# Reshaping a minibinder against a HEPN AbiU2-like protein

The binder covered an exposed stretch of beta strand and a neighboring helical patch on its target, a HEPN AbiU2-like domain-containing protein from an unclassified Mesorhizobium. This surface offered backbone groups for strand pairing, along with aromatic and charged side chains.

Target sequence: MNDETEQLLAYLTADPTGQLHDGLGLVDRYLEAVERQHALMFDAWRQKRYKRALVELHFFLIAIDRVKDGIVLASNVLGTEMASHVGALDLSAYKRARDHFEHIEDRLYGSRKNALKKIEEAGNERTIHYGLSAEDKSFRWSDQKIDVSEEFLSSFLSWAAEAKAIANRSI

Starting binder, 68 residues: EPAFVSEYTVRAKDPDGGPPRVADVLLSVPEEELRRLGVTNFDLIALAEELGDDEAITLDDVRAYLAR

A model of the two together, with the target as the first chain:
Amino acid sequence: MNDETEQLLAYLTADPTGQLHDGLGLVDRYLEAVERQHALMFDAWRQKRYKRALVELHFFLIAIDRVKDGIVLASNVLGTEMASHVGALDLSAYKRARDHFEHIEDRLYGSRKNALKKIEEAGNERTIHYGLSAEDKSFRWSDQKIDVSEEFLSSFLSWAAEAKAIANRSI
Amino acid sequence: EPAFVSEYTVRAKDPDGGPPRVADVLLSVPEEELRRLGVTNFDLIALAEELGDDEAITLDDVRAYLAR
């Protein structure tokens, strides 16, 4: 048995379901999108294209969730070090922000029959759907807030890079 | 350039008895300032229509409107 065949067999034995391979594939596919959508969001903001900035933020949150899902999927195969690493960055608020975008978008642009449930507050009331602050680089909805700064982006990218490094040394 | 921008869904009764109005508006005015100045949802919709799509209502826009 040659070295290439032995290495392939070892990889197939270590990842029999393909979850590690597929998980790392999601990371590789979407990590660049996280950076791109973040840059596009602030580019749109600087051009006073605020609706576009909110669309780019929505895509940024999607990409974050996909990378997170890829790392979680890989953690199903890898041991305690990866499991601890998954828990080191709490992204639950970012998932809730993404879910809020999905819900708002349906009401604003989806079925007309459902569009007004969020306006069920008294007739002259207004409902804030979301806010983006350039001052503190945050996104806010309801009583919730997430950091969308370059500092957060850097932390997220470092977290994903360390996850890839953990995977690399565990194979 | 504004410190923040928020998107609202605004519902207002027409003060002249016309049909109620619903609009999505972009605001860069804090809620506290809107309350302090007595800005109504009808005022916000009127301002958004004057400014056009993709324009955020600023504090200066509100002040100019109320000074009329």

The binder's first strand paired with target residues Thr127 to Leu132, while its first two helices reached toward target Arg126. All structures and binding effects described here were computed, and none was measured. In each round, a script chose mutations to the binder, which were made in the best design so far and judged against it.

## Round 1

The first variant had glycine in place of Phe4, glutamate in place of Lys13 and lysine in place of Glu31. The original residues had, respectively, rested against target Ser133, made a backbone hydrogen bond to target Asn124 and formed a salt bridge with target Arg126.

Predicted affinity was essentially unchanged, and the starting design stayed. All three interactions faded, but new backbone hydrogen bonds from binder Val39 and Asn41 may have compensated.

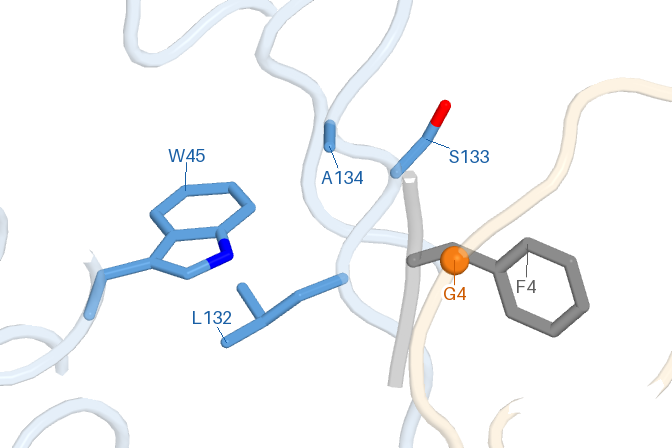
Glycine (orange) in place of Phe4 (gray), with target Trp45, Leu132, Ser133 and Ala134 in blue. These views use one predicted model apiece and draw its polar contacts as dashes; the text counts only contacts that most of the models share.

## Round 2

Asparagine went in place of Ser6, a first-strand residue lying against target Ile128.

The mutation was predicted to boost binding and was kept. Asn6 only grazed target Tyr130, Gly131 and Leu132. Elsewhere, binder Leu26 reached target Tyr50, and binder Asp54 engaged target Arg49 and the Tyr50 backbone. The benefit may therefore have come indirectly, from better seating on the helical patch.

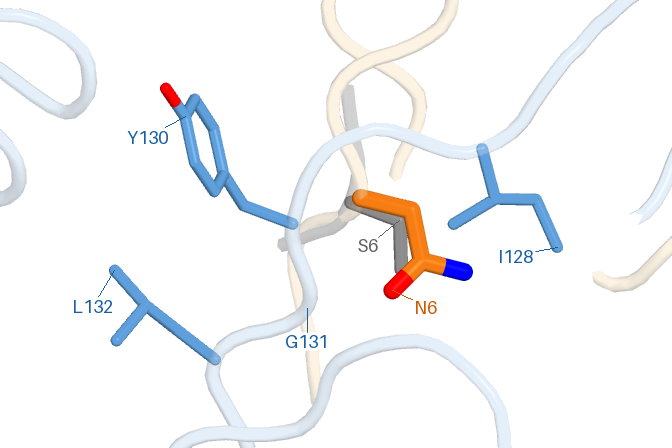
Asparagine in place of Ser6, near target Ile128, Tyr130, Gly131 and Leu132.

## Round 3

This round put histidine in place of Val5, leucine in place of Asn6 and tryptophan in place of Leu26. Val5 had touched target Tyr50 and paired with the backbone of target Leu132. Asn6 had made only glancing contacts, and Leu26 had leaned on target Tyr50 and Lys51.

Predicted affinity decreased sharply, and the variant was dropped. It could not be placed reliably on the target. Two bulky rings may have crowded the area around target Tyr50, though no single mutation could be blamed.

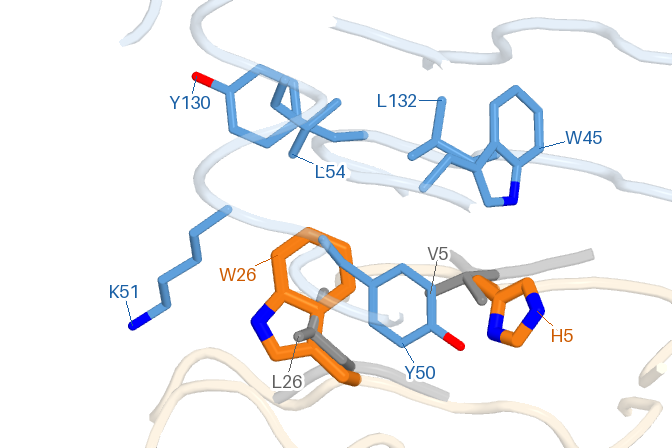
Histidine in place of Val5 and tryptophan in place of Leu26, around target Trp45, Tyr50, Lys51 and Leu132.

## Round 4

Isoleucine was tried in place of Arg35, a first-helix residue with no lasting target contact.

The two designs were about level by the score, so arginine stayed. Isoleucine did not engage the target either, which probably explained the indifference.

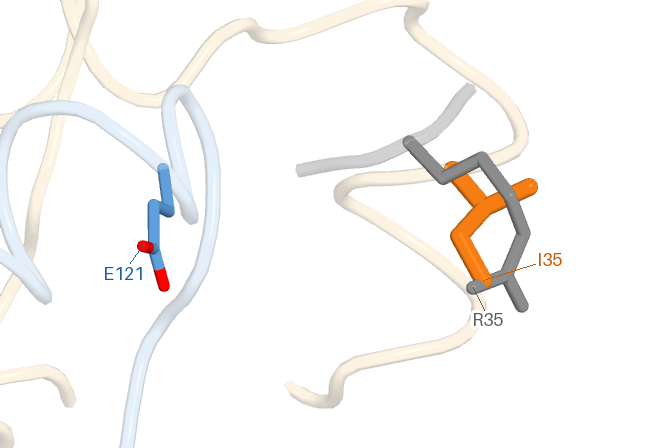
Isoleucine in place of Arg35, with target Glu121.

## Round 5

Aspartate went in place of Val10, which had packed against target Arg126 from the first strand.

This was predicted to diminish binding greatly and was rejected. No dependable bound arrangement emerged. An acid beside arginine might look attractive, but valine favors strand geometry and can cover arginine's hydrocarbon stem. Aspartate likely did both jobs poorly.

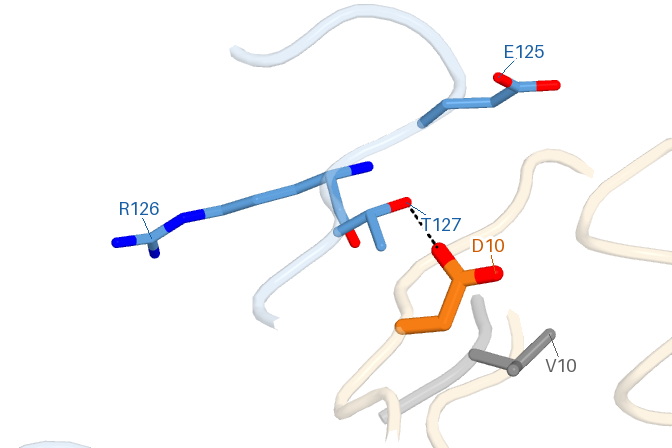
Aspartate in place of Val10, beside target Glu125, Arg126 and Thr127.

## Round 6

Next came glutamate in place of Val5, the strand residue that touched target Tyr50 and paired with target Leu132.

The mutation was expected to hurt, and valine was retained. The variant's position on the target was uncertain. Plausibly, the aromatic surface suited a compact nonpolar neighbor better than a charge that would have to shed water.

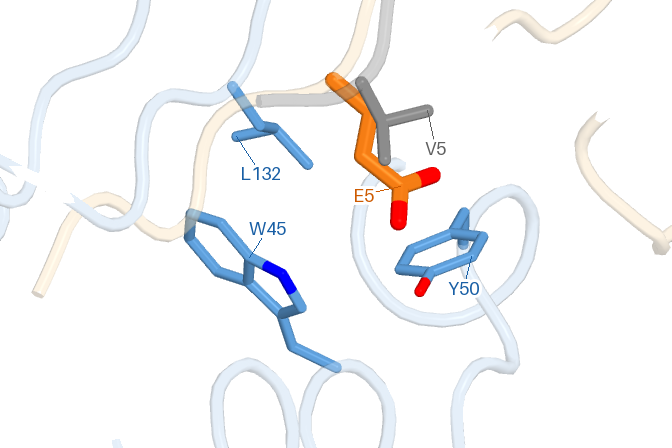
Glutamate in place of Val5, overlaid on the earlier design's pose, with target Trp45, Tyr50 and Leu132.

## Round 7

Serine in place of Ala3 was combined with threonine in place of Asp24. Ala3, in the opening loop, had shared a backbone hydrogen bond with target Ala134. Asp24, on the second strand, had just brushed target His129.

Predicted affinity increased substantially, and both mutations were carried forward. Ser3 kept the backbone bond and Thr24 lightly touched target Lys51, so the contacts hardly explained the gain. Threonine's preference for strands may have steadied the binder, but neither mutation was tested alone.

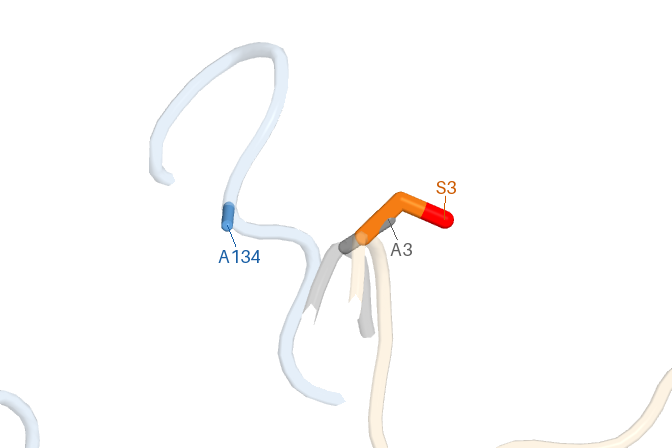
Serine in place of Ala3, next to target Ala134.

## Round 8

This variant carried tyrosine in place of Leu34 and isoleucine in place of Ala56. Leu34 had skimmed target Arg126 from the first helix, and loop residue Ala56 had sat against target Tyr50.

It was far inferior by the score and was discarded. Tyr34 now pressed on target Arg126 and Ile56 still met target Tyr50, but binder Leu26 lost that tyrosine and binder Asp53 lost its salt bridge to target Lys51. The added bulk may have displaced neighboring interactions.

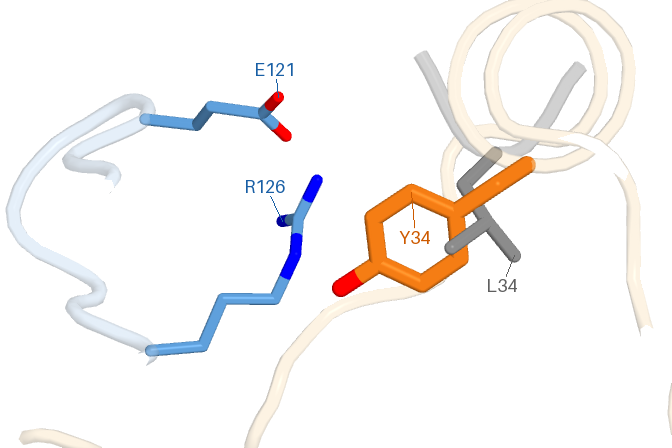
Tyrosine in place of Leu34, near target Glu121 and Arg126.

## Round 9

The first strand received serine in place of Phe4 and glutamine in place of Thr9. Phe4 had lain loosely along target Leu132 to Ala134. Thr9 had paired with target Thr127 and hydrogen-bonded to target His129.

Predicted binding hardly moved, and neither mutation was adopted. Ser4 bonded to the backbone of target Ala134, while Gln9 traded the hydrogen bonds to target His129 for one to target Tyr109. Gains and losses apparently canceled.

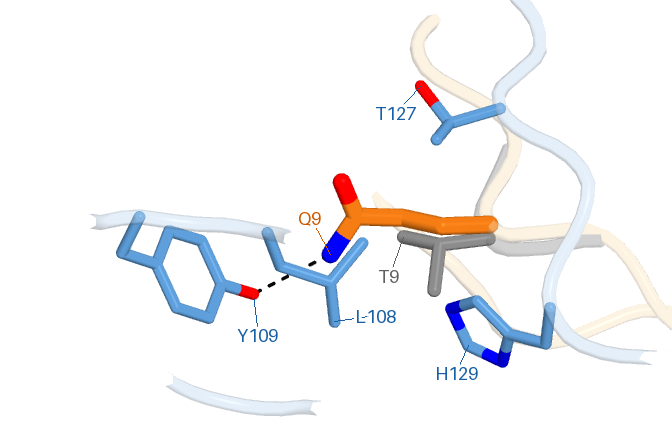
Glutamine in place of Thr9, among target Leu108, Tyr109, Thr127 and His129.

## Round 10

Methionine went in place of Pro20 and histidine in place of Leu51, two binder loop residues without consistent target contacts.

The pair was expected to help and joined the best design so far. Neither new side chain engaged the target, although binder Arg11 gained a salt bridge with target Glu125, and binder Asn41 a backbone hydrogen bond to target Glu121. Any effect was presumably indirect, perhaps through loop shape.

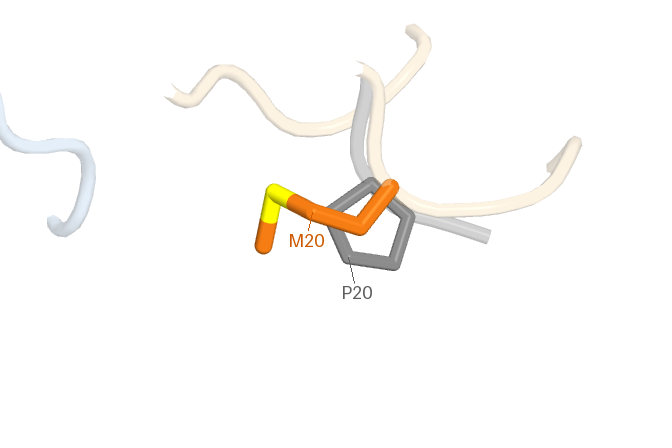
Methionine in place of Pro20, with no target residue close enough to draw.

## Round 11

This round put alanine in place of Ser3 and proline in place of Asn41. Ser3 had contacted target Ala134 and Glu135. From the second helix, Asn41 had touched target Asn124 and hydrogen-bonded to target Glu121, Glu125 and Arg126.

Predicted affinity decreased, so both were set aside. Ala3 kept the backbone bond to target Ala134, but Pro41 retained only the contact with target Asn124. Proline cannot donate hydrogen bonds, a likely cost here, though undoing the earlier serine may also have mattered.

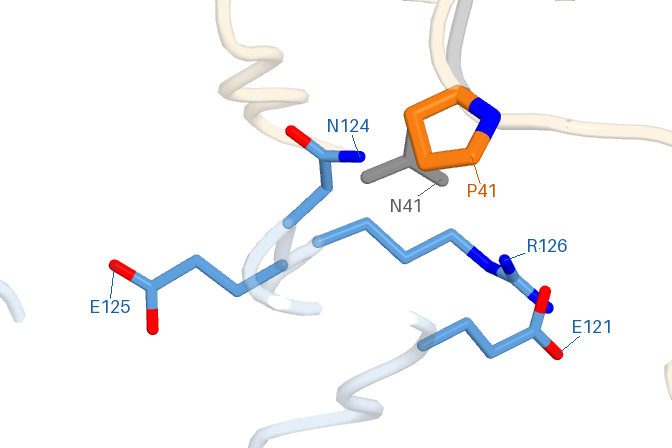
Proline in place of Asn41, facing target Glu121, Asn124, Glu125 and Arg126.

## Round 12

Three mutations came together: threonine in place of Glu33, valine in place of Ala56 and glutamate in place of Leu59. Only Ala56 had made regular contact, with target Tyr50.

The variant was superior by the score, and all three were kept. Val56 stayed against the tyrosine, while the two helix positions remained off the interface. Valine may have fitted the ring more snugly without the bulk of round 8's isoleucine, but accompanying mutations clouded both comparisons.

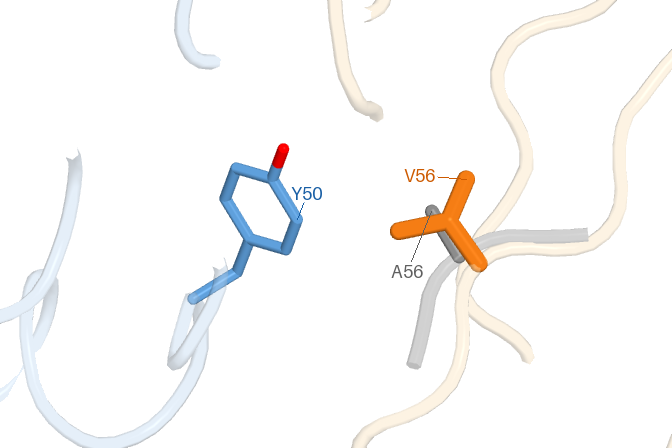
Valine in place of Ala56, against target Tyr50.

## Round 13

The binder received tyrosine in place of Lys13, aspartate in place of Leu26 and tryptophan in place of Asn41. Lys13 had bonded to target Asn124, Leu26 had rested on target Lys51, and Asn41 had hydrogen-bonded to target Glu121, Glu125 and Arg126.

The combination was predicted to diminish binding severely and was dropped. No trustworthy pose was available to interpret. Tryptophan probably could not reproduce asparagine's compact polar network, and aspartate removed a nonpolar surface.

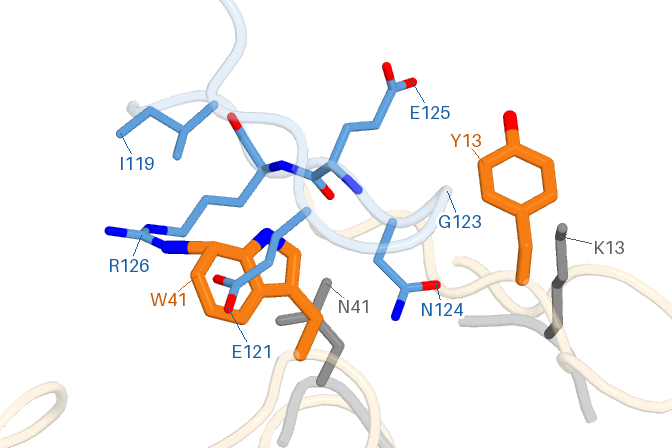
Tryptophan in place of Asn41 and tyrosine in place of Lys13, near target Glu121, Asn124, Glu125 and Arg126.

## Round 14

Tyrosine in place of Thr9 was paired with serine in place of Asp54. Thr9 had bonded to target Thr127 and His129. Loop residue Asp54 had lain against target Arg49 and bonded to the backbone of target Lys51.

These mutations were expected to hurt considerably and were rejected. Tyr9 kept the strand pairing and reached target Tyr109 but lost the hydrogen bonds to target His129, while Ser54 disengaged. Since round 9 had tolerated a similar trade at position 9, tyrosine's bulk or the missing aspartate seemed likelier causes.

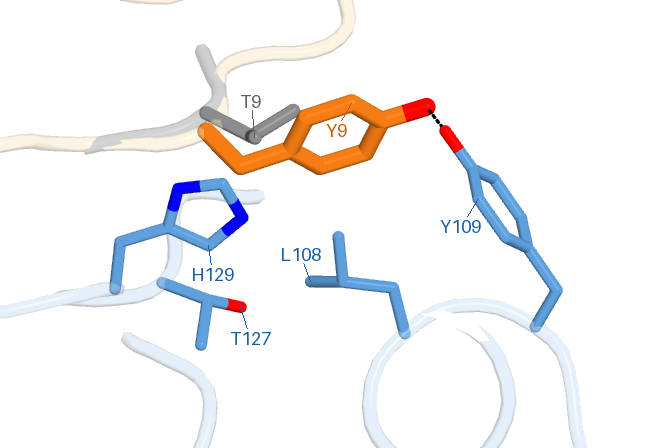
Tyrosine in place of Thr9, with target Leu108, Tyr109, Thr127 and His129.

## Round 15

Leucine went in place of Glu1 and histidine in place of Asp53. Terminal Glu1 had made faint contacts around target Trp45, and loop residue Asp53 had held target Lys51 through a salt bridge and a backbone hydrogen bond.

Predicted affinity decreased steeply, and neither was kept. Leu1 settled against target Trp45, Arg46 and Ala134, while His53 preserved only the backbone bond. Removing two acids near a basic patch may have outweighed the new packing.

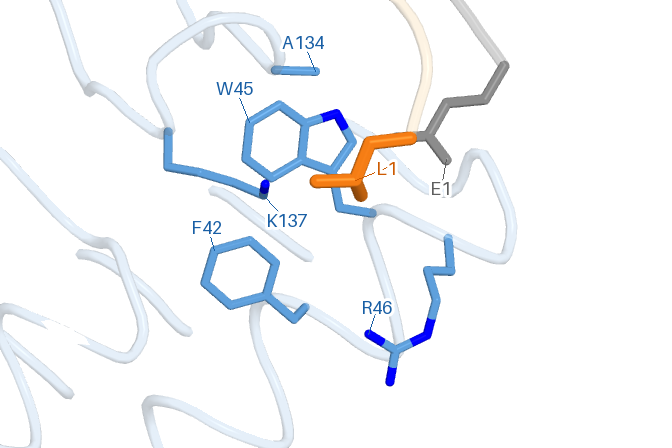
Leucine in place of Glu1, with the old binder overlaid on the new pose, near target Trp45, Arg46 and Ala134.

## Round 16

This variant had aspartate in place of Glu31 and serine in place of Asp54. Glu31 had touched target Ile119 and formed a salt bridge with target Arg126, while Asp54 had engaged target Arg49 and Lys51.

It was markedly inferior by the score and went no further. Asp31 preserved both interactions, whereas Ser54 scarcely reached target Lys51. That pointed toward Asp54 again, although the shorter acid might also have shifted the binder.

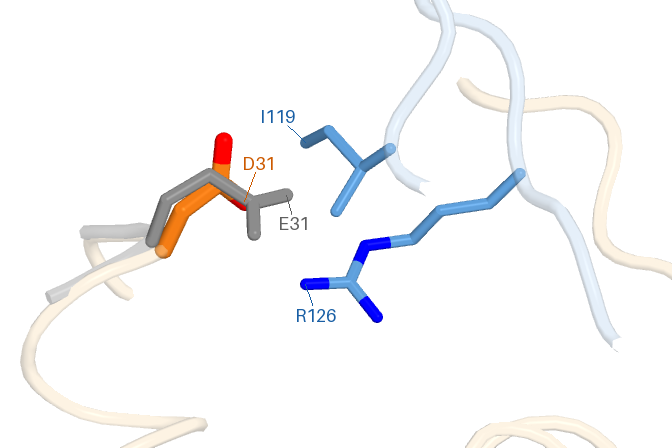
Aspartate in place of Glu31, beside target Ile119 and Arg126.

## Round 17

Proline in place of Lys13 came with serine in place of both Pro30 and Asn41. Lys13 had bonded to target Asn124, Pro30 had lacked a regular partner, and Asn41 had linked target Glu121, Asn124, Glu125 and Arg126.

The set was predicted to diminish binding and was not retained. Pro13 lost the backbone bond, Ser30 stayed off the interface, and Ser41 merely touched target Asn124. Serine was perhaps too short to maintain asparagine's network.

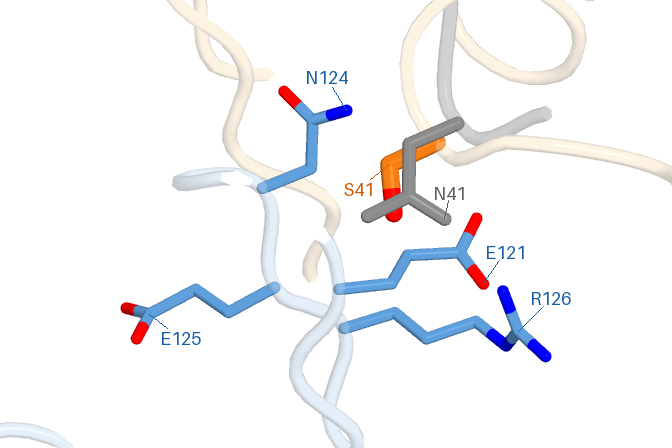
Serine in place of Asn41, near target Glu121, Asn124, Glu125 and Arg126.

## Round 18

This round put tyrosine in place of Phe4, lysine in place of Thr9 and valine in place of Asp54. Phe4 had grazed target Leu132 to Ala134, Thr9 had bonded to target Thr127 and His129, and Asp54 had met target Arg49 and Lys51.

Predicted affinity decreased greatly, and the variant was discarded. Tyr4 rested on target Ser133, Lys9 swapped the hydrogen bonds to target His129 for one to target Tyr109, and Val54 lost contact. Removal of Asp54 was again a plausible, unisolated cause.

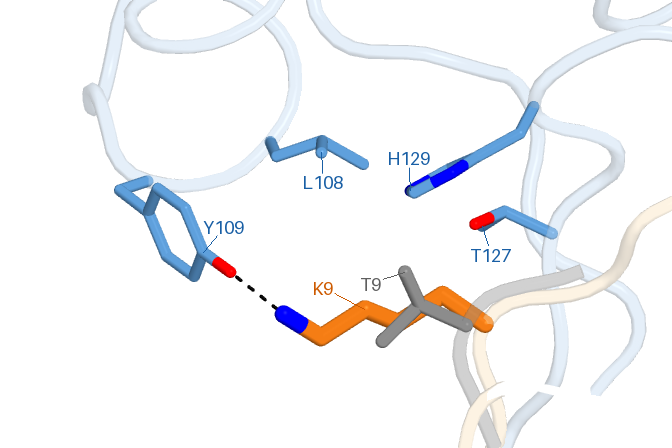
Lysine in place of Thr9, among target Leu108, Tyr109, Thr127 and His129.

## What the predictions favored

The overall best design came from round 12 and was far superior to the start by the score. Its new residues were Ser3, Asn6, Met20, Thr24, Thr33, His51, Val56 and Glu59, of which only Asn6 had been tested alone.

Final sequence: EPSFVNEYTVRAKDPDGGPMRVATVLLSVPEETLRRLGVTNFDLIALAEEHGDDEVITEDDVRAYLAR

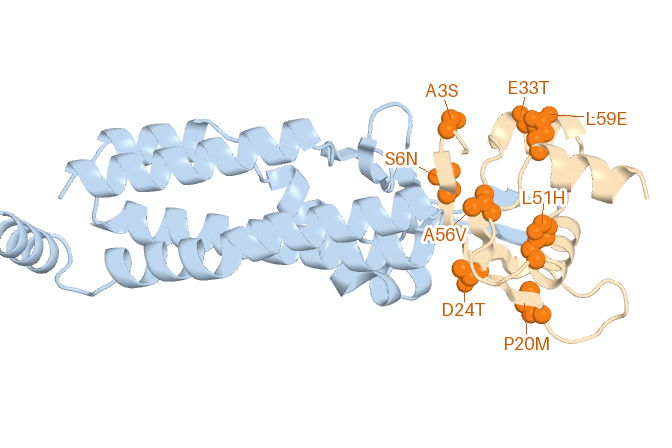
The final complex, with the target in pale blue, the binder in pale orange and side chains differing from the start as orange spheres.

The confidently modelled interface rested on backbone pairing from binder Ser3, Val5, Glu7, Thr9 and Arg11, running along the target from Ala134 to Glu125. The predictions favored asparagine at binder position 6 and compact nonpolar side chains at positions 5 and 10, facing target Tyr50 and Arg126. More tentatively, they favored valine at binder position 56, also against target Tyr50.

On either side, they preferred binder Asn41 for hydrogen bonding to target Glu121, Glu125 and Arg126, and binder Asp53 and Asp54 beside target Arg49 and Lys51, although that evidence came from combined mutations. They argued against acids in place of Val5 or Val10 and, less certainly, against crowding target Tyr50, putting tyrosine or lysine in place of Thr9, or giving up those polar anchors for extra contacts elsewhere.